# A minibinder against the endoribonuclease YbeY

The binder covered a mixed surface on YbeY from Actinomycetota: an exposed helix, a hydrophobic strand running into a loop, scattered acidic side chains and a cluster of histidines.

Target sequence: MDVFLANEQPVPIDEARLSALARHVLDSEKVDDEAELSILVIDGEHMRKLNSRFAKNDYATDVLAFPMLEGDEDSTMVGDVVLCPDVAKSNAEKLDHSLDRELEVLVVHGTLHLLGYDHKVASEKERMDKRVSEVLDEFNRDARRAN

Starting binder, 94 residues: SRRRRAFREAARKIRQALLRDEELSLEELKEYVSALARAFGDYDEEAIEDALRRSGFGTKSLKGVEIYRRLVEFLSENYPELREVLERLFEARV

Structure prediction before any mutation:
């Protein structure tokens, strides 16, 4: 499976780790080995334009997910996750954790959205939140052992 | 099906260009719009090219938000059923 990350903004981020985390999500959810995922990392001005155009909101958000067509047995494209470190940094400060940790949460969250998880009702939100925590805990444990 | 696969691939190419503010040529737009249109019927690729040229896609590469804006205008005037599908395909989730 292939994860493509394009970084078009200046805030330092760990691109290799975010790409590895996204691959880990796809693998843990048993997605086809031929699956493709795109991650785009942009600044606040660019995110505001995208959020206004495609989500009909006039503000920058920390993450957007653009699913490709679900349910097609021949499709290998999962979709696109768009991240904004400027906004994620503000949210990380409110949550008292690092920007790197916040971006990890957002990558997992965005990828699960592309895979059909949702959070419109309480039971869906609970399942999604639990899965985000599980995937992150597994990934971070494996990374500590590798070091 | 083949038409459904071509539809999704064209939607993907347009979306990647729009998200990344990349340029699309007239030939690329013709190819992608034709693939989208074939999901709704048999559309003449040459007529699509002519309509794109009349809408100002002829001699300049366009980027990002400007491509999206002009494409929505073009589809509203020429292929209104396709415009709604394109807008739905590019709705983001948070």
């Amino acid at each position: 499976m292939d994860v493509f990350l394009a970084n078009e903004q200046p805030v330092p981020i760990d691109e290799a780790r975010l790409s590895a985390l996204a691959r880990h999500v796809l693998d843990s959810e048993k997605v086809d080995d031929e699956a493709e995922l795109s991650i785009l990392v942009i600044d606040g001005e660019h995110m505001r334009k995208l959020n206004s155009r495609f989500a009909k909101n006039d503000y920058a958000t920390d993450v957007l997910a653009f699913p490709m067509l679900e349910g097609d047995e021949d499709s290998t494209m999962v979709g696109d996750v768009v991240l904004c470190p400027d906004v994620a940094k503000s949210n990380a400060e409110k949550l008292d954790h690092s920007l790197d940790r916040e971006l990890e949460v957002l990558v997992v969250h965005g990828t699960l959205h592309l895979l059909g998880y949702d959070h419109k009702v309480a039971s869906e939100k609970e399942r999604m939140d639990k899965r985000v925590s599980e995937v992150l805990d597994e990934f971070n444990r494996d990374a500590r052992r590798a070091n | 099906s083949r038409r459904r696969r071509a539809f999704r691939e064209a939607a993907r190419k347009i979306r990647q260009a729009l998200l990344r503010d990349e340029e699309l040529s007239l030939e690329e737009l013709k190819e992608y719009v034709s693939a989208l249109a074939r999901a709704f019927g048999d559309y003449d690729e040459e007529a699509i090219e002519d309509a794109l040229r009349r809408s100002g896609f002829g001699t300049k590469s366009l980027k990002g938000v400007e491509i999206y804006r002009r494409l929505v205008e073009f589809l509203s005037e020429n292929y209104p059923e396709l415009r709604e599908v394109l807008e739905r395909l590019f709705e983001a989730r948070v």

All structures and binding outcomes here were computed from models, not measured. Each variant was compared with its parent, the best design up to that point.

## R4Q and L19M

The binder's Arg4 formed a salt bridge with the target's Asp72, while Leu19 lay against target Leu50, Phe66 and Asp80. With these swaps installed, the binder was predicted to be inferior. It could not be placed reliably, so neither swap could be singled out.

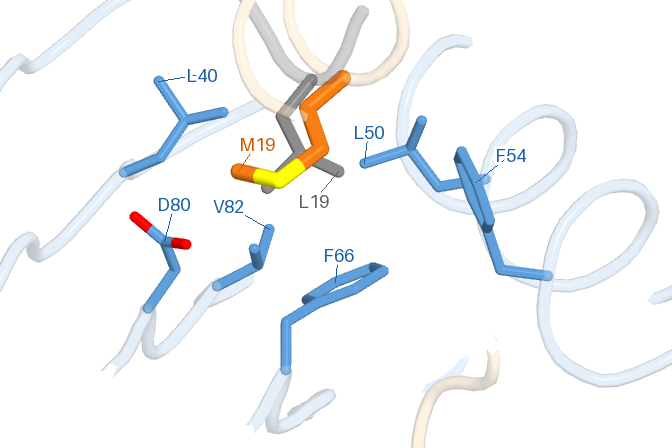
L19M near target Leu50, Phe54, Phe66 and Asp80, with the old side chain gray, the new one orange and target residues blue. These views use one predicted model apiece and draw its polar contacts as dashes; the discussion ignores those that don't recur across predictions.

## A92W and R93F

The binder's Ala92 touched target Phe54 and Phe66; Arg93 touched target Pro67 and hydrogen-bonded to Ala65, backbone to backbone. Computed against the parent, the outcome was negative for binding. No dependable pose emerged, perhaps because the aromatic rings crowded this site.

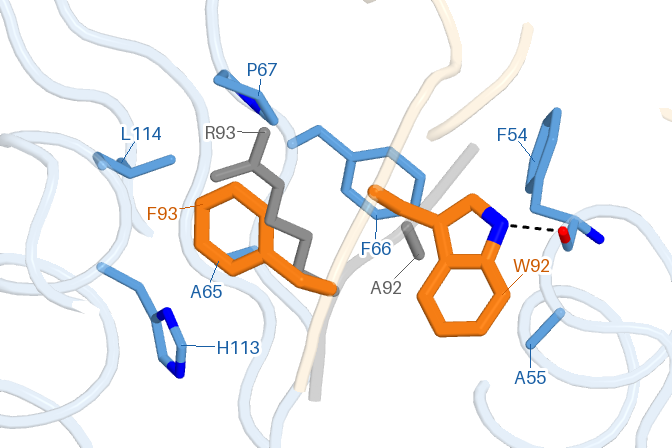
A92W and R93F near target Phe54, Ala65, Phe66 and Pro67.

## R5E, Y68L and L89M

Binder Arg5 had no lasting contact, Tyr68 rested against target Arg53 and Phe54, and Leu89 met target Leu69. The predicted verdict was neutral, and the parent stayed. Met89 preserved the hydrophobic contact, while Glu5 and Leu68 stood clear. A new salt bridge from binder Asp21 to target Arg53 may have offset losing the tyrosine.

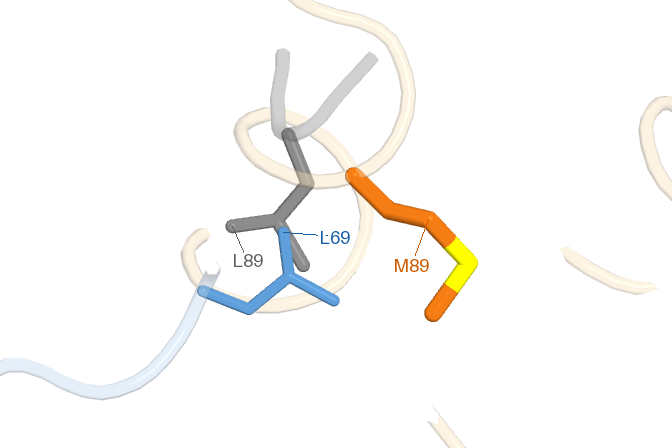
L89M beside target Leu69.

## R4K, R12K and V94Q

Binder Arg4 paired with target Asp72, Arg12 lay against target Met68 and Met77, and Val94's backbone hydrogen-bonded to target His113 and His119. With these swaps, the modelled binder proved superior and became the parent. Lys4 only grazed Asp72, but Lys12 formed a salt bridge with target Glu36, and Gln94 hydrogen-bonded to target Thr61. Either new polar contact could have helped.

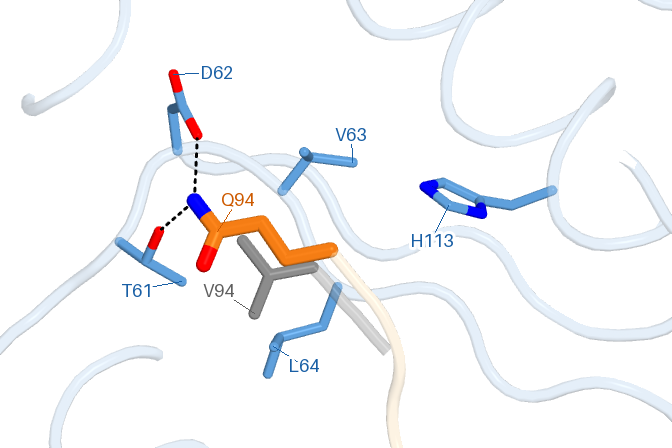
V94Q near target Thr61, Leu64 and His113.

## Y68H and R93K

Binder Tyr68 leaned on target Arg53 and Phe54. Arg93 held target Ala65 and Pro67, and now also paired with Asp118. The computed outcome was positive for binding, and both swaps were carried forward. His68 hydrogen-bonded to Arg53 while staying against Phe54; Lys93 kept the arginine's contacts and added target His113. Each plausibly refined the fit without sacrificing a partner.

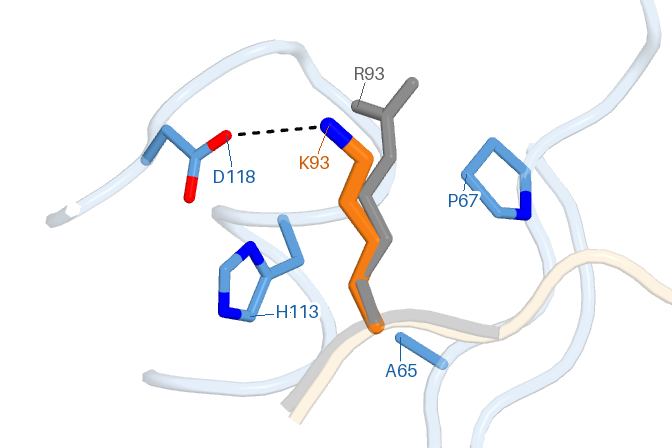
R93K near target Ala65, Pro67, His113 and Asp118.

## R15Q and A92P

Binder Arg15 hydrogen-bonded to the backbone of target Phe66 and Pro67 and formed a salt bridge with Asp80; Ala92 touched target Phe66. The predicted verdict was strongly unfavorable. Pro92 broadened its hydrophobic contacts, but Gln15 lost the Pro67 bond and held Asp80 by only a hydrogen bond. The missing charge was a likely cost, though the proline may have contributed.

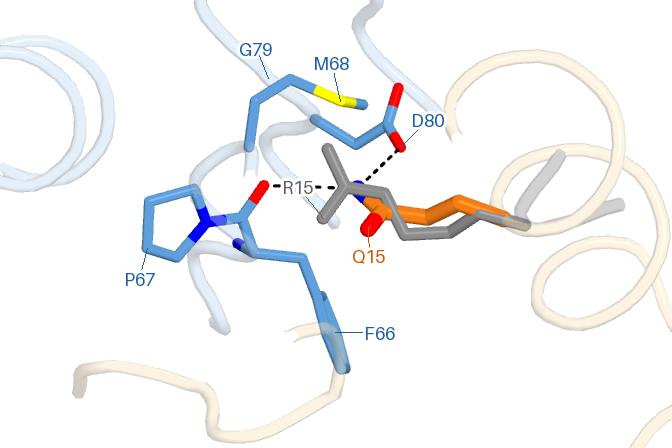
R15Q near target Phe66, Pro67, Met68 and Asp80.

## R8Q and V65A

Binder Arg8 paired with target Asp72 and touched Ser75, while Val65 sat against target Lys49, Leu50 and Arg53. This variant was predicted to be an inferior binder. Gln8 kept only Ser75, and Ala65 scarcely reached Arg53. Binder His68 also lost its hydrogen bond, suggesting a looser hold on the target's helix.

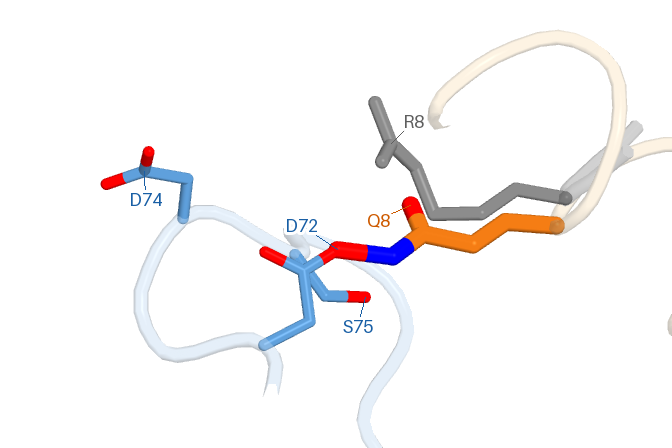
R8Q near target Asp72, Asp74 and Ser75.

## I67A and R88K

Binder Ile67 had no persistent target contact, and Arg88 only brushed target Leu69. Computed against the parent, the outcome was positive, making this the new parent. Lys88 settled against Leu69, presumably through its hydrocarbon stem. Ala67 stayed off the interface, so the contacts explained the gain only partly.

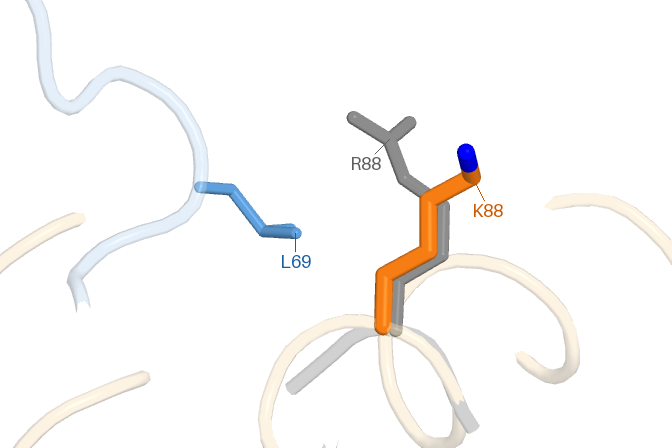
R88K beside target Leu69.

## V65L and R69D

Binder Val65 touched target Lys49 and Arg53, and Arg69 also lay against Arg53. The modelled verdict was sharply unfavorable. Asp69 formed a salt bridge with Arg53, but Leu65 shifted toward target Phe54, and binder Asp21 lost target His46 and Lys49. The longer leucine may have displaced neighboring contacts.

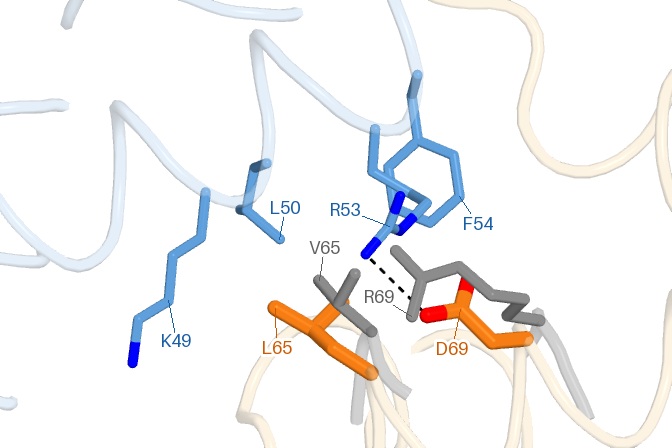
V65L and R69D near target Lys49, Leu50, Arg53 and Phe54.

## R8Q, R15Q and V65L

Binder Arg8 now only skimmed target Met68, Ser75 and Thr76. Arg15 gripped target Phe66, Pro67 and Asp80, and Val65 met target Lys49 and Arg53. With these swaps, the binder was predicted to be far inferior. Gln8 remained marginal, Gln15 lacked the salt bridge and Pro67 bond, and with Leu65 present binder Asp21 again let go. Two regions probably weakened together.

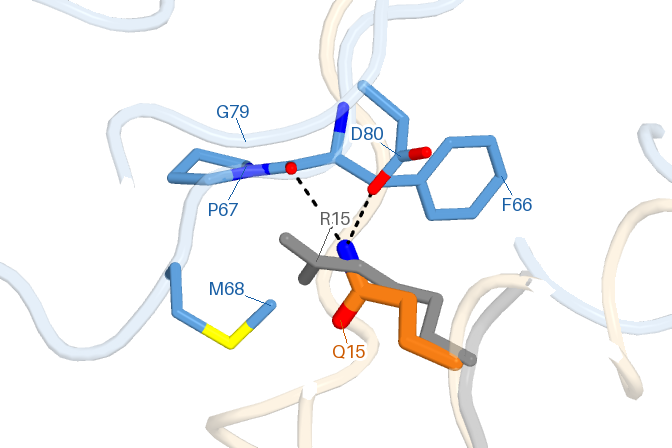
R15Q near target Phe66, Pro67, Met68 and Asp80.

## R15Q, V72A and A92P

Binder Arg15 bridged the target's backbone and Asp80, Val72 grazed target Arg53, and Ala92 touched target Phe66. The computed outcome was heavily negative. Gln15 merely brushed target Met68, and Ala72 had no stable partner. Pro92 reached target Phe54, Ala55 and Leu64 as well, apparently too little to replace the arginine's polar network.

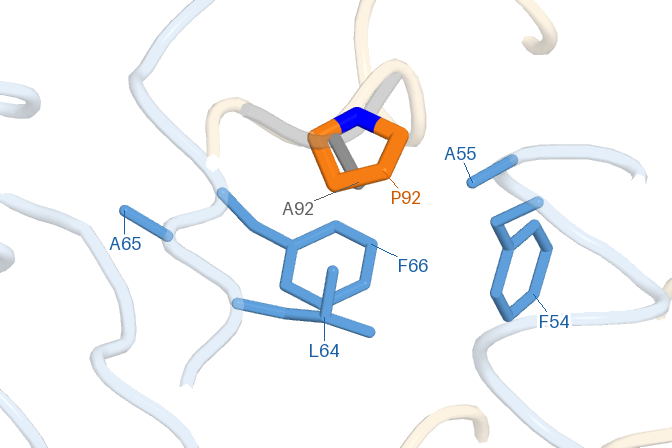
A92P near target Phe54, Ala55, Leu64 and Phe66.

## A11R and L89T

Binder Ala11 lightly touched target Met68, and Leu89 lay against target Leu69. The predicted verdict was very unfavorable. Arg11 gained a salt bridge with target Asp72, but Thr89 left Leu69, and binder Arg15 lost its bond to target Pro67. Short, polar threonine may have failed to cover a patch that leucine and methionine both reached.

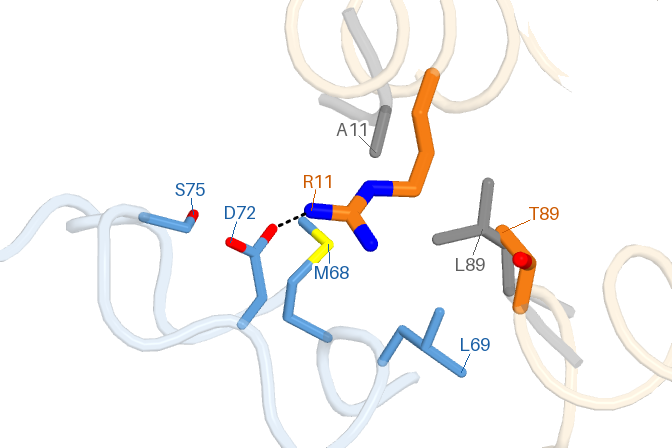
A11R and L89T near target Met68, Leu69 and Asp72.

## R15Q and V65L

Binder Arg15 held target Phe66, Pro67 and Asp80; Val65 rested on target Lys49 and Arg53. The modelled binder proved much inferior. Gln15 again gave up the salt bridge, and although Leu65 touched more of the target's helix, binder Asp21 lost its partners. The earlier large drop with this pair therefore had not required R8Q.

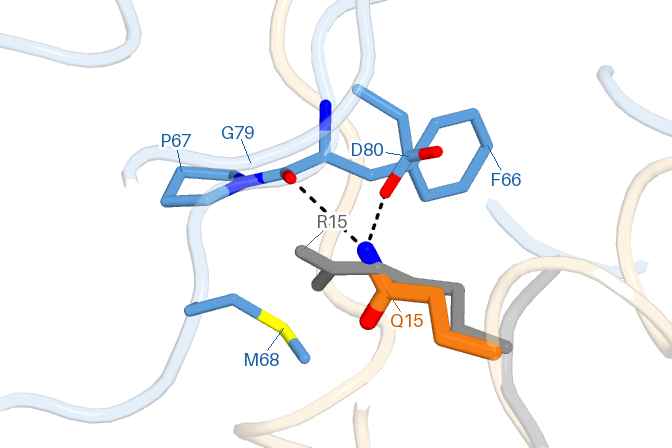
R15Q near target Phe66, Pro67, Met68 and Asp80.

## R8A and H68M

Binder Arg8 skimmed the target loop around Ser75, while His68 hydrogen-bonded to target Arg53 and touched Phe54. The computed outcome was strongly negative. Ala8 stayed peripheral and Met68 lost both partners. That loss may have mattered, but leucine had also disengaged here in a neutral variant, so the explanation was incomplete.

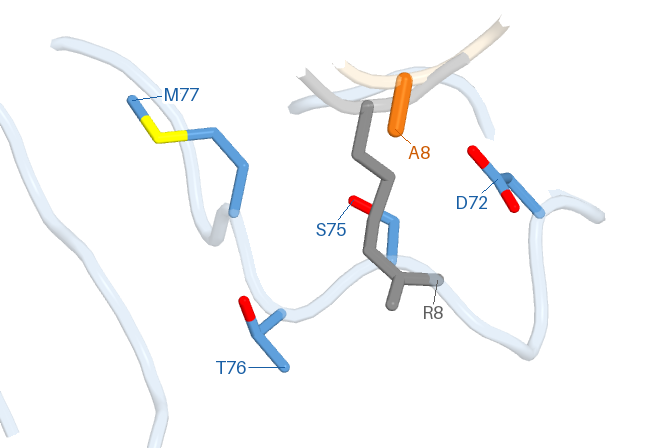
R8A near target Asp72, Ser75, Thr76 and Met77.

## L19Q, K88M and K93M

Binder Leu19 nestled among target Leu50, Phe54 and Phe66, Lys88 touched target Leu69, and Lys93 paired with target Asp118. The predicted verdict was deeply unfavorable. The model found no trustworthy placement. Putting an amide in a hydrophobic patch and removing the charge facing Asp118 were both plausible causes.

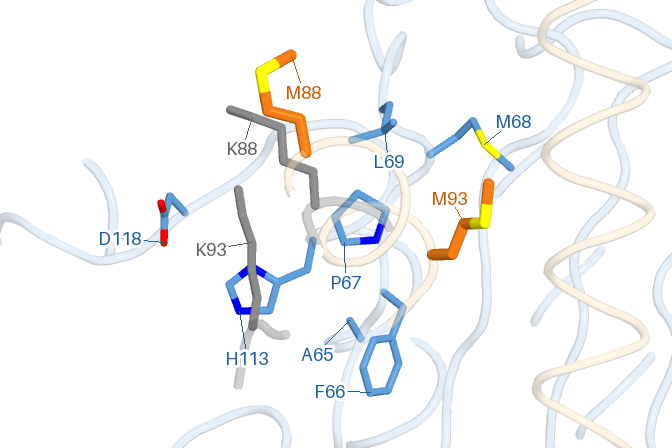
K88M and K93M near target Pro67, Leu69, His113 and Asp118, with the variant overlaid on the parent's pose.

## R15W, E91R and K93M

Binder Arg15 and Lys93 formed salt bridges with target Asp80 and Asp118, respectively, and Glu91 grazed target Ala65 to Pro67. With these swaps, the binder was predicted to be far inferior. Its pose was again uncertain, possibly because neither tryptophan nor methionine can balance an aspartate's charge.

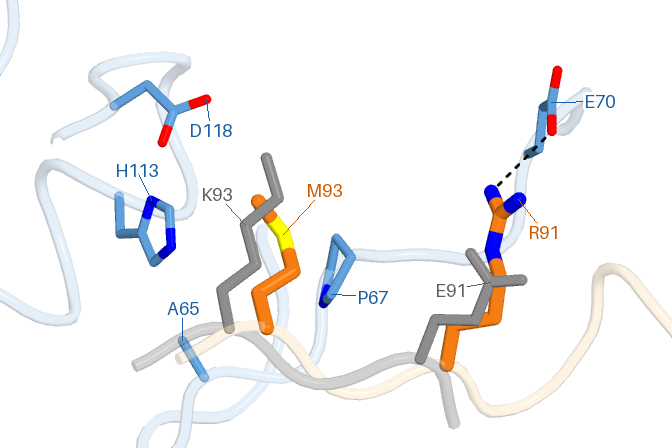
E91R and K93M near target Ala65, Pro67, Glu70 and Asp118.

## R8Q, R15Q and R69D

Binder Arg8 brushed the target's loop, Arg15 held target Phe66, Pro67 and Asp80, and Arg69 lay against target Arg53. The computed outcome was markedly negative. Gln8 hydrogen-bonded to target Asp72 and Asp69 paired with Arg53, but Gln15 hardly reached the arginine's former partners, and binder His68 lost its hydrogen bond. These losses likely outweighed the gains.

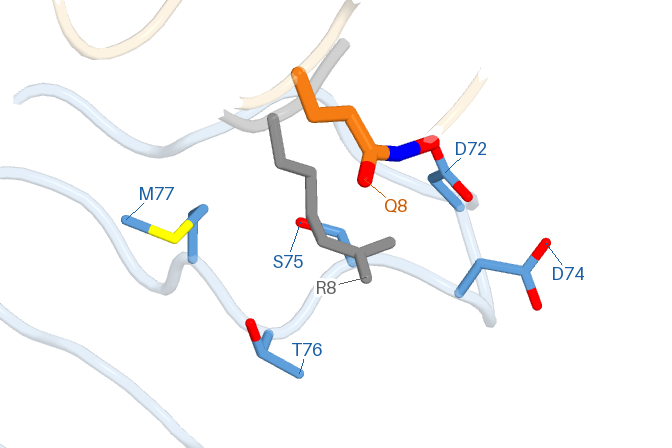
R8Q near target Asp72, Asp74, Ser75 and Thr76.

## What this target wants

The best design carried R4K, R12K, I67A, Y68H, R88K, R93K and V94Q. It had a confidently modelled interface and was predicted to bind far better than the start.

Final sequence: SRRKRAFREAAKKIRQALLRDEELSLEELKEYVSALARAFGDYDEEAIEDALRRSGFGTKSLKGVEAHRRLVEFLSENYPELREVLEKLFEAKQ

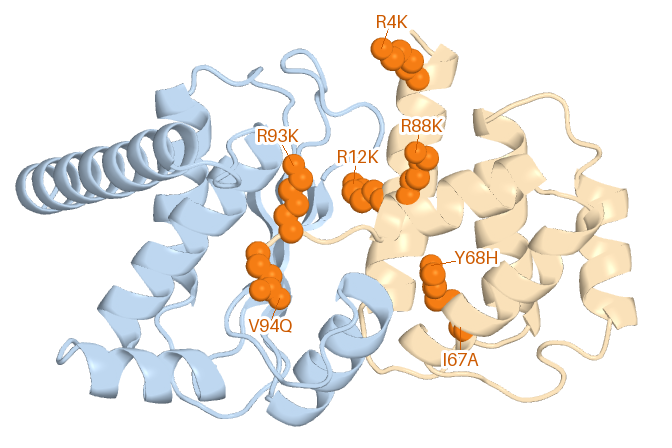
The final complex, with the target pale blue, the binder pale orange and side chains that differ from the start as orange spheres.

Because swaps always came in groups, single-position preferences remained inferences. The predictions favored positive charges facing the target's acids: binder Arg15 at Asp80, Lys12 at Glu36 and Lys93 at Asp118. Arg15 had the most repeated support, since every variant replacing it fared far worse.

They also favored hydrophobic cover, with binder Leu19 against target Leu50, Phe54 and Phe66, and leucine or methionine at binder position 89 against target Leu69. Along the target's helix, the preferred binder residues were compact Val65 and hydrogen-bonding His68. The binder's tail did best with small Ala92 and polar Gln94, whose backbone met the target's histidines.

The models argued against neutral residues at binder positions 15 and 93, replacing Leu19 or Ala92, resizing Val65 and shortening Leu89. New salt bridges from binder positions 11 or 69 did not rescue variants that had lost established contacts.